Designing a nanobody against a bacterial MmcQ/YjbR family DNA-binding protein

Target sequence: MADVSREIVERLRAICLALPEAHEQTAWTGVRWRVRTRTFAHVLLIDDGRPDAYARFVADHGPVTVVTFRAPGDELEAHRQAGPPYFVARWGRDVVGLELREDTDWDELAELLTDSFCVMAPRKLVDRVERPGPAH

Starting nanobody: QVQLQESGGGLVQAGGSLRLSCAASGNTDSINRMGWYRQAPGKEREFVAAIGRTGRALYADSVKGRFTISRDNAKNTVYLQMNSLKPEDTAVYYCASKSRHYWGQGTQVTVSS

Predicted starting complex, target first:
């Protein structure tokens, strides 16, 4: 069974674990990042049409790596209408998926994952994100 | 620390156009995704449009086809070209960046019928 590449996981880890009290868990497939008991990012591989719950949203049955996250509800339909490489999952509340490609804008993805964290986290942790300083 | 300043609002007749600008200053190297939001009196603030560093744009259904968001990364400025304006577009328009952490002061757009 193929797994998400280490390079992709490491890059997502760097983004997600920079957020306050975020932690990483191996999921039933792939890797997820959580704050308290809530998942704000999940990366997985779709291969040979599996897992079916995700494969139905992508044109290629694999291998393709996807990351899912939460979007603010008022942006969800905009993601659906903008289309690939993004998709909206019908099984979850405000869940958006992104097919990771060579042309993925990782700086934009970092902001989207930060937005997802802020949707899921308690206010006091969100406040710590909302006071960023220069990174040096 | 980033400061955002909107401009370009005003009074316009229905069917008219306005172009809003949002100039970013300060530590702008960390700004990747910027967006426009609006709030009419007595209503909740709503999403209008957003644009990533690469230029990929998202639009609310209510403005798609009429509004265009764009950015000039060299000037750290985001624009909202608003065409075919309707009275329903009347609101204070805000720009925001970096996970909605930085907000401008807002600029009033009023569309008369």
């Amino acid at each position: 069974m193929a797994d998400v590449s280490r390079e992709i996981v490491e890059r997502l880890r760097a983004i997600c674990l920079a957020l306050p009290e975020a932690h990483e868990q191996t999921a039933w497939t792939g890797v997820r990042w959580r704050v308290r008991t809530r998942t704000f990012a999940h990366v997985l591989l779709i291969d040979d049409g599996r897992p079916d719950a995700y494969a139905r949203f992508v044109a290629d049955h694999g291998p393709v790596t996807v990351v899912t996250f939460r979007a603010p509800g008022d942006e969800l339909e905009a993601h659906r209408q903008a289309g690939p490489p993004y998709f909206v999952a019908r099984w979850g509340r405000d869940v958006v998926g992104l097919e990771l490609r060579e042309d993925t804008d990782w700086d934009e993805l970092a902001e989207l994952l930060t937005d997802s964290f802020c949707v899921m986290a308690p206010r006091k942790l969100v406040d710590r994100v909302e006071r960023p300083g220069p990174a040096h | 620390q980033v400061q955002l300043q909107e401009s370009g609002g005003g009074l316009v007749q229905a069917g008219g156009s306005l172009r809003l600008s949002c100039a970013a200053s300060g530590n702008t190297d960390s700004i990747n995704r910027m967006g426009w939001y609006r709030q009419a009196p007595g209503k909740e603030r709503e999403f209008v449009a957003a644009i990533g560093r690469t230029g990929r744009a998202l639009y609310a259904d209510s403005v798609k086809g009429r509004f265009t968001i764009s950015r000039d990364n060299a000037k750290n400025t985001v624009y909202l070209q608003m065409n075919s304006l309707k009275p329903e577009d009347t609101a204070v328009y805000y720009c925001a960046s970096k996970s909605r952490h930085y907000w401008g002061q807002g600029t009033q757009v009023t569309v008369s019928s």

The site combines two acidic helical stretches of the target, around Glu75 and from Asp107 to Asp115, with nearby Tyr86 and the C-terminal tail. Initially, nanobody Arg33 forms salt bridges with target Glu75 and Asp115, and nanobody Arg53 forms one with target Asp107. All structures and binding changes here are computed, and none has been checked by experiment.

Each trial is compared with the parent, the best design so far. Substituted residues belong to the nanobody and their contact partners to the target. Numbering is sequential along each chain, with no antibody scheme applied.

Trial 1 combines Arg56 to Ser, Tyr59 to Asp, Ser99 to Ala and Tyr102 to Asp, and is predicted to impair binding. The variant cannot be placed reliably. In the parent, Arg56 in CDR2 hydrogen-bonds to the Gly83 backbone and rests against Tyr86, while the other three only graze the target. Serine's shorter reach may matter, as may adding negative charge near an acidic surface. The parent stays.

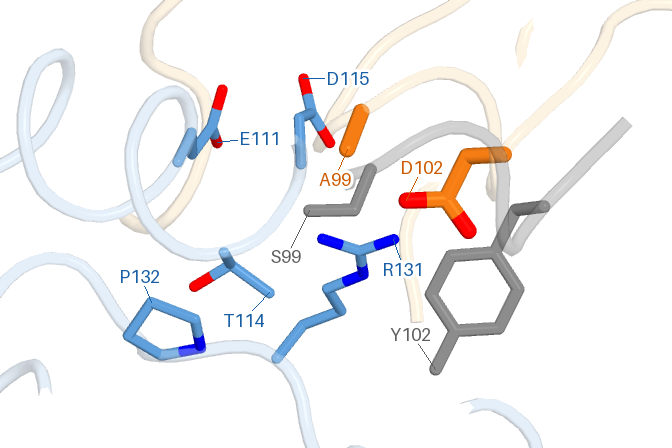
Ser99 to Ala and Tyr102 to Asp, with old side chains in gray, new ones in orange, and target Glu111, Thr114, Asp115, Arg131 and Pro132 in blue. Each close-up shows one of several predicted models, with close polar atoms joined by dashes; the description keeps to bonds found in a majority of the models.

In trial 2, Asn32 to Arg, Thr54 to Ser, Leu58 to Tyr and Tyr102 to Gly make the modelled interaction much weaker. Previously, Asn32 lay against Asp107, Thr54 against Asp105, and Leu58 against Ala78 and His79. Tyrosine may be too bulky for that last spot, but with no dependable model of the complex, the cause remains open.

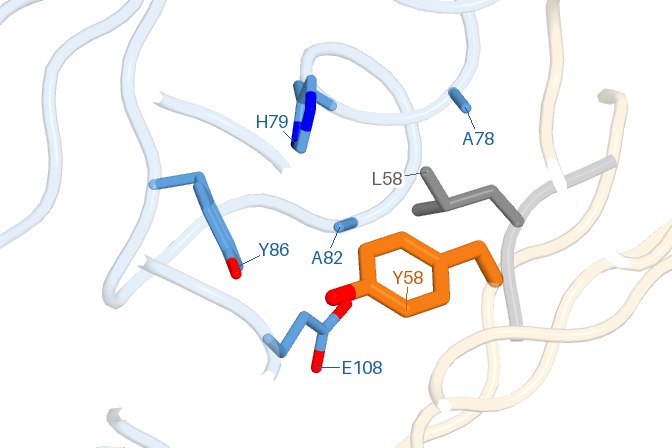
Leu58 to Tyr, shown with target Ala78, His79, Ala82, Tyr86 and Glu108.

Trial 3 changes Ser99 to Lys and Arg100 to Lys in CDR3, a pair computed to be unfavorable. Both old residues were peripheral. Lys99 now leans on Glu111 without forming a salt bridge, and Lys100 merely brushes Arg131. These contacts do not explain the loss, and the substitutions are dropped.

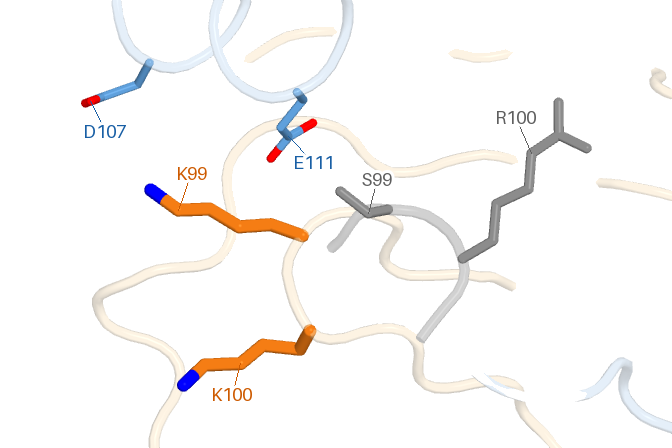
Ser99 to Lys and Arg100 to Lys near target Asp107 and Glu111, with the old binder overlaid on the new pose.

Trial 4 pairs Asn32 to Arg with Arg33 to Asp in CDR1, and is predicted to be very harmful. The variant's position is uncertain. Arg33 had bridged Glu75 and Asp115, so reversing its charge plausibly turns attraction into repulsion, though Arg32 may also contribute. The starting design remains the parent.

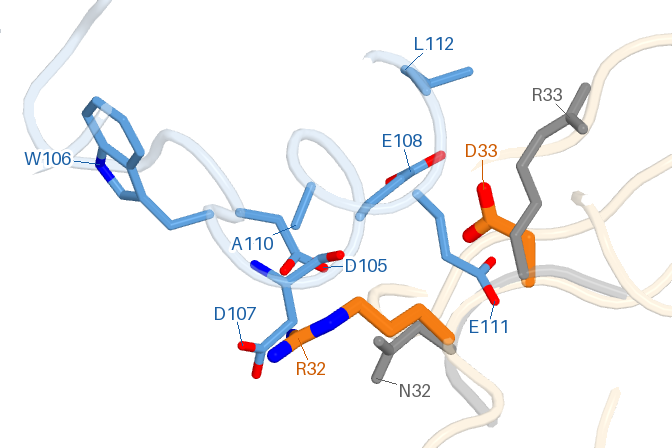
Arg33 to Asp and Asn32 to Arg, overlaid on the earlier pose near target Asp107, Glu108, Glu111 and Leu112.

Trial 5 makes Ile31 to Asn and Asn32 to Phe, which together are predicted to improve binding. Residue 31 has no lasting contact before or after. As the nanobody shifts, residue 32 leaves Asp107 and settles against Thr114 and the tail from Val129 to Pro132. The ring probably helps by covering nonpolar surface there, although it is not tested alone. Arg33 also trades its Glu75 salt bridge for one with Glu108. This variant becomes the parent.

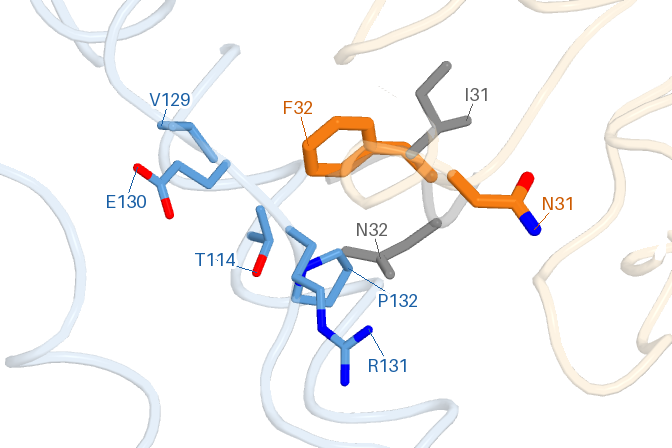
Asn32 to Phe and Ile31 to Asn near target Thr114 and Val129 to Pro132, with the old binder overlaid on the new pose.

With trial 6, comprising Arg33 to Asn, Gly52 to Leu, Lys98 to Gly and Ser99 to Phe, the modelled interaction gets much stronger. Asn33 gives up the salt bridges but hydrogen-bonds to Glu111. Leu52 presses against Glu108, which glycine hardly reached. Lys98 had hydrogen-bonded to the backbone of Val126 and Val129, whereas Gly98 uses its own backbone to bond with Arg131. Residue 99 moves from Cys118 to cover Glu111, Leu112 and Asp115.

The pose shifts again, giving Arg53 a salt bridge with Asp105 and costing Phe32 several contacts. Two larger hydrophobic side chains may fill gaps against the helix, but the credit belongs to the set, and all four are carried forward.

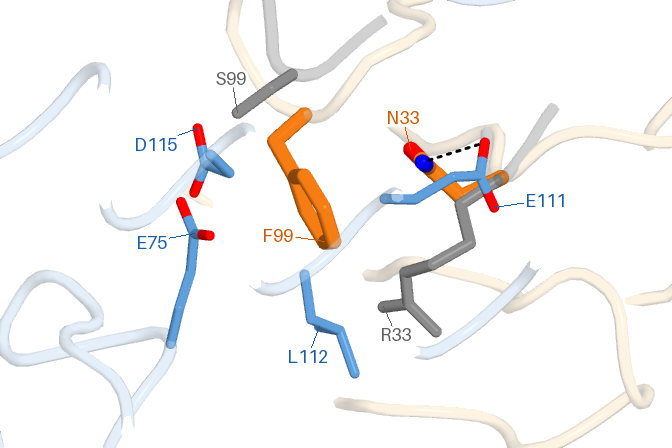
Arg33 to Asn and Ser99 to Phe near target Glu75, Glu111, Leu112 and Asp115, with the old binder overlaid on the new pose.

Trial 7 introduces Asn33 to Tyr and Arg56 to Glu, and is computed to be strongly unfavorable. No trustworthy arrangement emerges. Asn33 had bonded with Glu111, and Arg56 with the backbone of His79 and Gly83. Glutamate cannot donate those hydrogen bonds, and tyrosine may crowd the helix. Neither is kept.

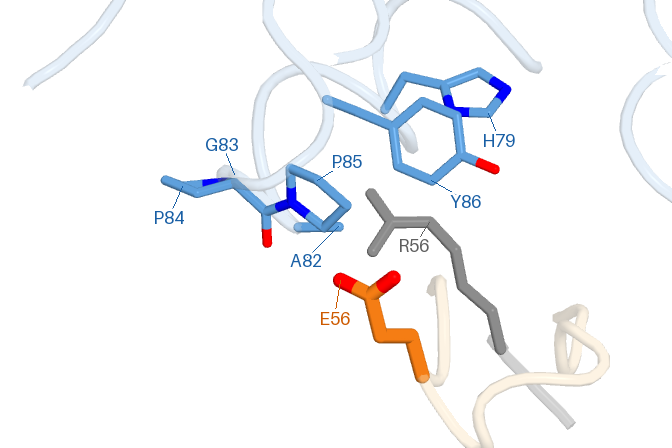
Arg56 to Glu, shown with target His79 and Ala82 to Tyr86.

In trial 8, Leu58 to Val, Tyr59 to Phe, Phe99 to Leu and Tyr102 to Phe are predicted to impair binding severely. The docking becomes uncertain. Though conservative, each change removes something. Valine offers less surface to Ala78 and His79, leucine offers less to the helix around Leu112, and Phe102 lacks the hydroxyl that bonded to the Arg131 backbone. Tyr59 had little contact to lose. The parent is unchanged.

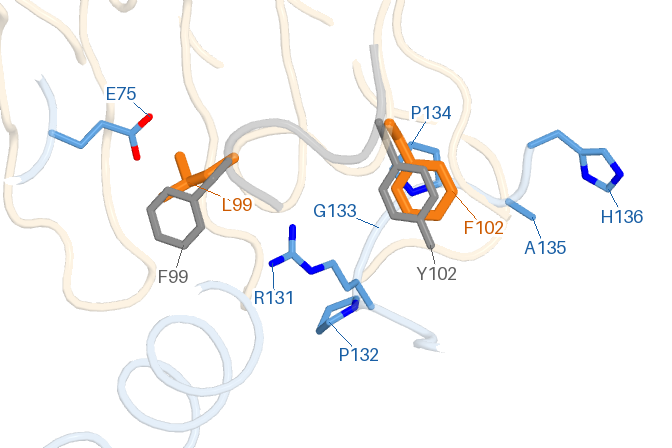
Phe99 to Leu and Tyr102 to Phe, overlaid on the earlier pose near target Glu75 and Arg131 to His136.

Trial 9 brings together Asn33 to Gly, Arg53 to Asn, Tyr59 to Trp and Phe99 to His, and the modelled interaction weakens sharply. Any explanation is tentative because the variant has no well-defined placement. Glycine removes the side chain that met Glu111, asparagine cannot keep Arg53's salt bridges with Asp105 and Asp107, and histidine puts a more polar ring beside Leu112. The set is discarded.

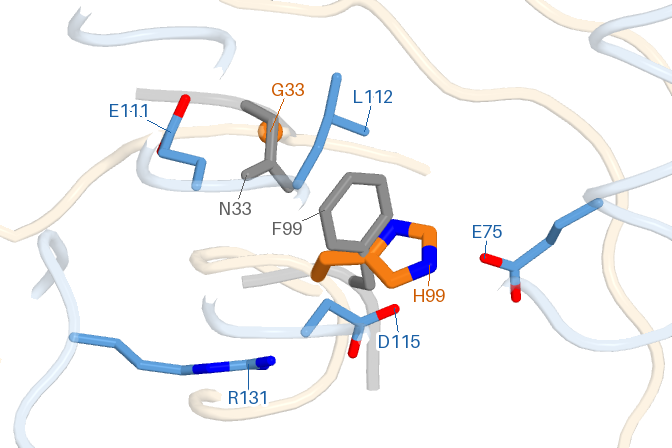
Phe99 to His and Asn33 to Gly, overlaid on the earlier pose near target Glu75, Glu111, Leu112, Asp115 and Arg131.

Trial 10 makes Asn33 to Arg, Ser97 to Pro and His101 to Tyr, and is predicted to be helpful. The restored Arg33 regains its salt bridge with Glu75 while keeping a backbone hydrogen bond to Glu111. Pro97 nestles against Arg131 and Pro132, where serine only skimmed Gly133 and Pro134. Residue 101 moves from Arg131 to Arg123 and Val126.

In the shifted pose, the nanobody's N-terminus joins the target's tail, with Val2 bonding backbone to backbone with Gly133. Nanobody Tyr37 loses its hydrogen bond to Glu75, and Arg53 lets go of Asp105. The broader hold on the tail may outweigh those losses. This variant is the new parent.

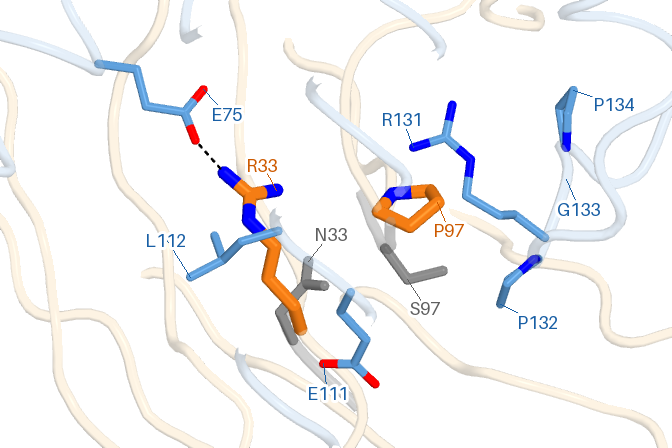
Asn33 to Arg and Ser97 to Pro, shown with target Glu75, Glu111, Leu112 and Arg131 to Pro134.

Trial 11 reverts two positions, Leu52 to Gly and Pro97 to Ser, and is computed to be highly unfavorable. Leu52 had sat among Tyr86, Glu108 and Leu112, but glycine keeps only a faint touch on Glu108. Ser97 loses proline's hold on Arg131 and Pro132, and the N-terminal hydrogen bonds to Arg131 and Gly133 disappear as the pose moves. This suggests that at least one of the two nonpolar side chains is important, and the parent keeps both.

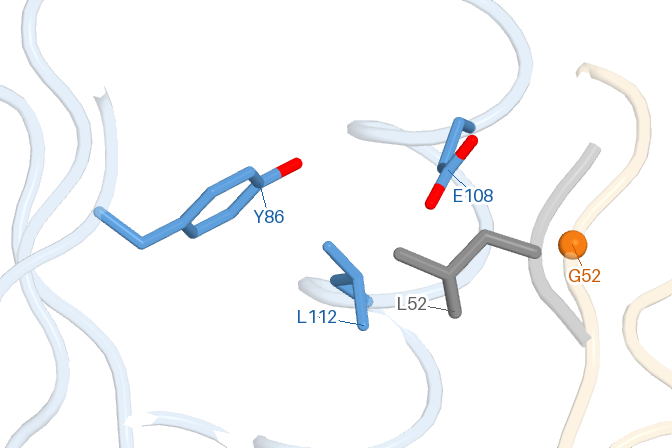
Leu52 to Gly, shown with target Tyr86, Glu108 and Leu112.

For trial 12, Arg33 to Asn, Arg53 to Lys, Arg56 to Ile and Ala57 to Thr, the prediction is much weaker binding. The complex cannot be modelled with confidence. Asparagine forfeits the Glu75 salt bridge, and isoleucine cannot supply Arg56's hydrogen bonds to the backbone of Ala82, Gly83 and Pro84. Lysine retains the charge with which Arg53 engaged Glu111, while Ala57 was marginal. Since Asn33 featured in an earlier predicted gain, its effect may depend on its neighbors. None is retained.

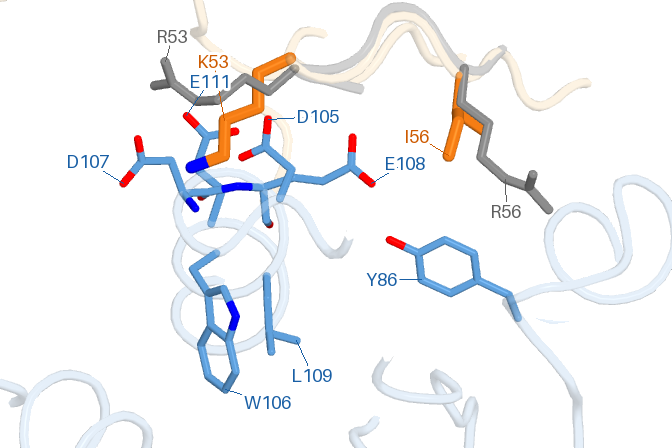
Arg56 to Ile and Arg53 to Lys, overlaid on the earlier pose near target Tyr86, Asp107, Glu108 and Glu111.

Trial 13 combines Arg33 to Pro, Arg53 to Tyr, Arg56 to Asn and Pro97 to Ile, and is predicted to be very harmful. Where this variant sits is unclear. It removes three arginines that engaged Glu75, Glu111 and the backbone around Gly83, along with the proline against the tail. Losing so much positive charge opposite an acidic site is a likely cause, and the parent stands.

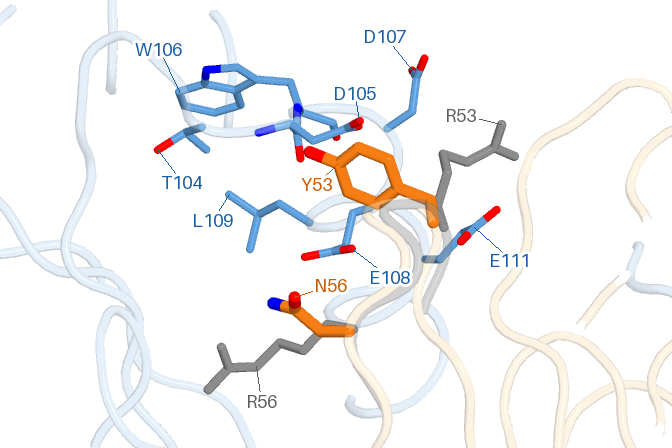
Arg56 to Asn and Arg53 to Tyr, overlaid on the earlier pose near target Asp105, Asp107, Glu108 and Glu111.

Trial 14 makes Leu52 to Gly, Pro97 to Ser and Tyr101 to Arg, and the modelled interaction gets weaker. Gly52 and Ser97 again make little contact, and the N-terminal hydrogen bonds to Arg131 and Gly133 are lost. Whereas Tyr101 lay on Arg123 and Val126, Arg101 hydrogen-bonds to the backbone of Val126 and Val129. The predicted loss is milder than in trial 11, which differs only at this position, so arginine seems to compensate partly in this background. The variant is still set aside.

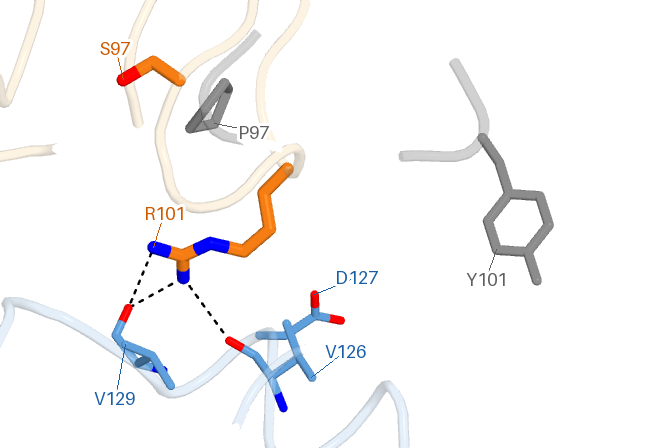
Tyr101 to Arg and Pro97 to Ser near target Val126, Asp127 and Val129, with the old binder overlaid on the new pose.

In trial 15, Thr54 to Leu, Arg56 to Asn and Phe99 to Leu are predicted to impair binding greatly. The model finds no convincing fit. Leucine lacks the hydroxyl that Thr54 offered Glu108, asparagine is probably too short for Arg56's backbone contacts, and Leu99 may cover Cys118 and Val119 less fully than the ring did. The parent is kept.

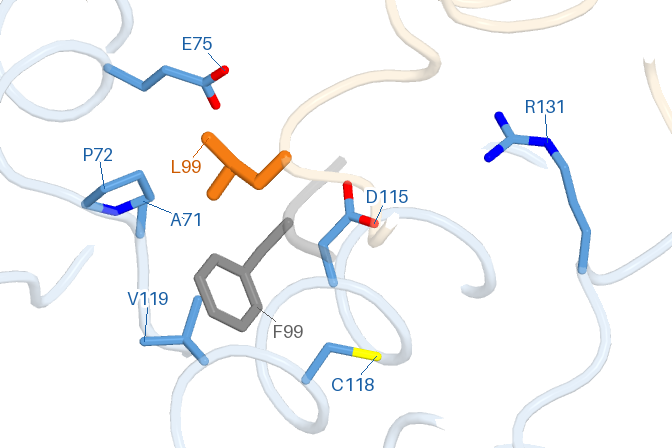
Phe99 to Leu, overlaid on the earlier pose near target Asp115, Cys118, Val119 and Arg131.

The best design overall comes from trial 10. It differs from the start by Asn31, Phe32, Leu52, Pro97, Gly98, Phe99 and Tyr101, has a confidently modelled interface, and is predicted to bind far better.

Final nanobody: QVQLQESGGGLVQAGGSLRLSCAASGNTDSNFRMGWYRQAPGKEREFVAAILRTGRALYADSVKGRFTISRDNAKNTVYLQMNSLKPEDTAVYYCAPGFRYYWGQGTQVTVSS

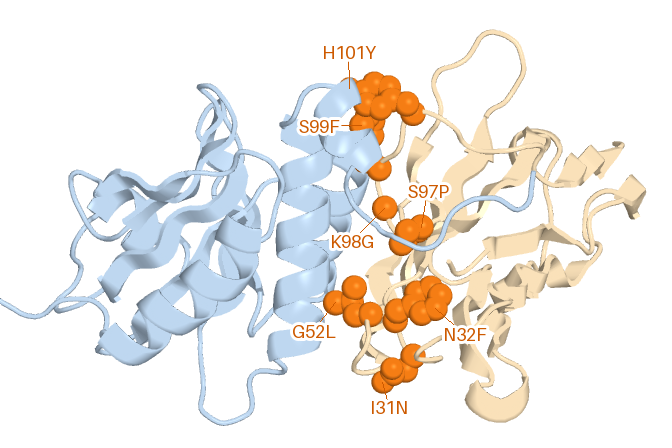
The whole final complex, with the target in pale blue, the nanobody in pale orange and side chains that differ from the start as orange spheres.

Against this target, the predictions favor positive charges and hydrogen-bond donors facing the acidic helices and adjoining loop. Nanobody Arg33 serves target Glu75, Arg53 serves Glu111, Thr54 serves Glu108, and Arg56 reaches the backbone from Ala82 to Pro84. They also favor nonpolar bulk, with nanobody Leu52 against target Tyr86 and Leu112, Leu58 and Phe47 against Ala78, Phe99 against Cys118 and Val119, and Tyr101 against Val126. The target's tail is held by nanobody Phe32 and Pro97 at Pro132, and by backbone pairing with Val2 and Leu4.

Because the substitutions came in groups, single-position preferences remain inferences. The predictions argue against acidic residues at nanobody positions 33 and 56, against replacing Arg53, Arg56 or Phe99, and against stripping away Leu52 and Pro97 together.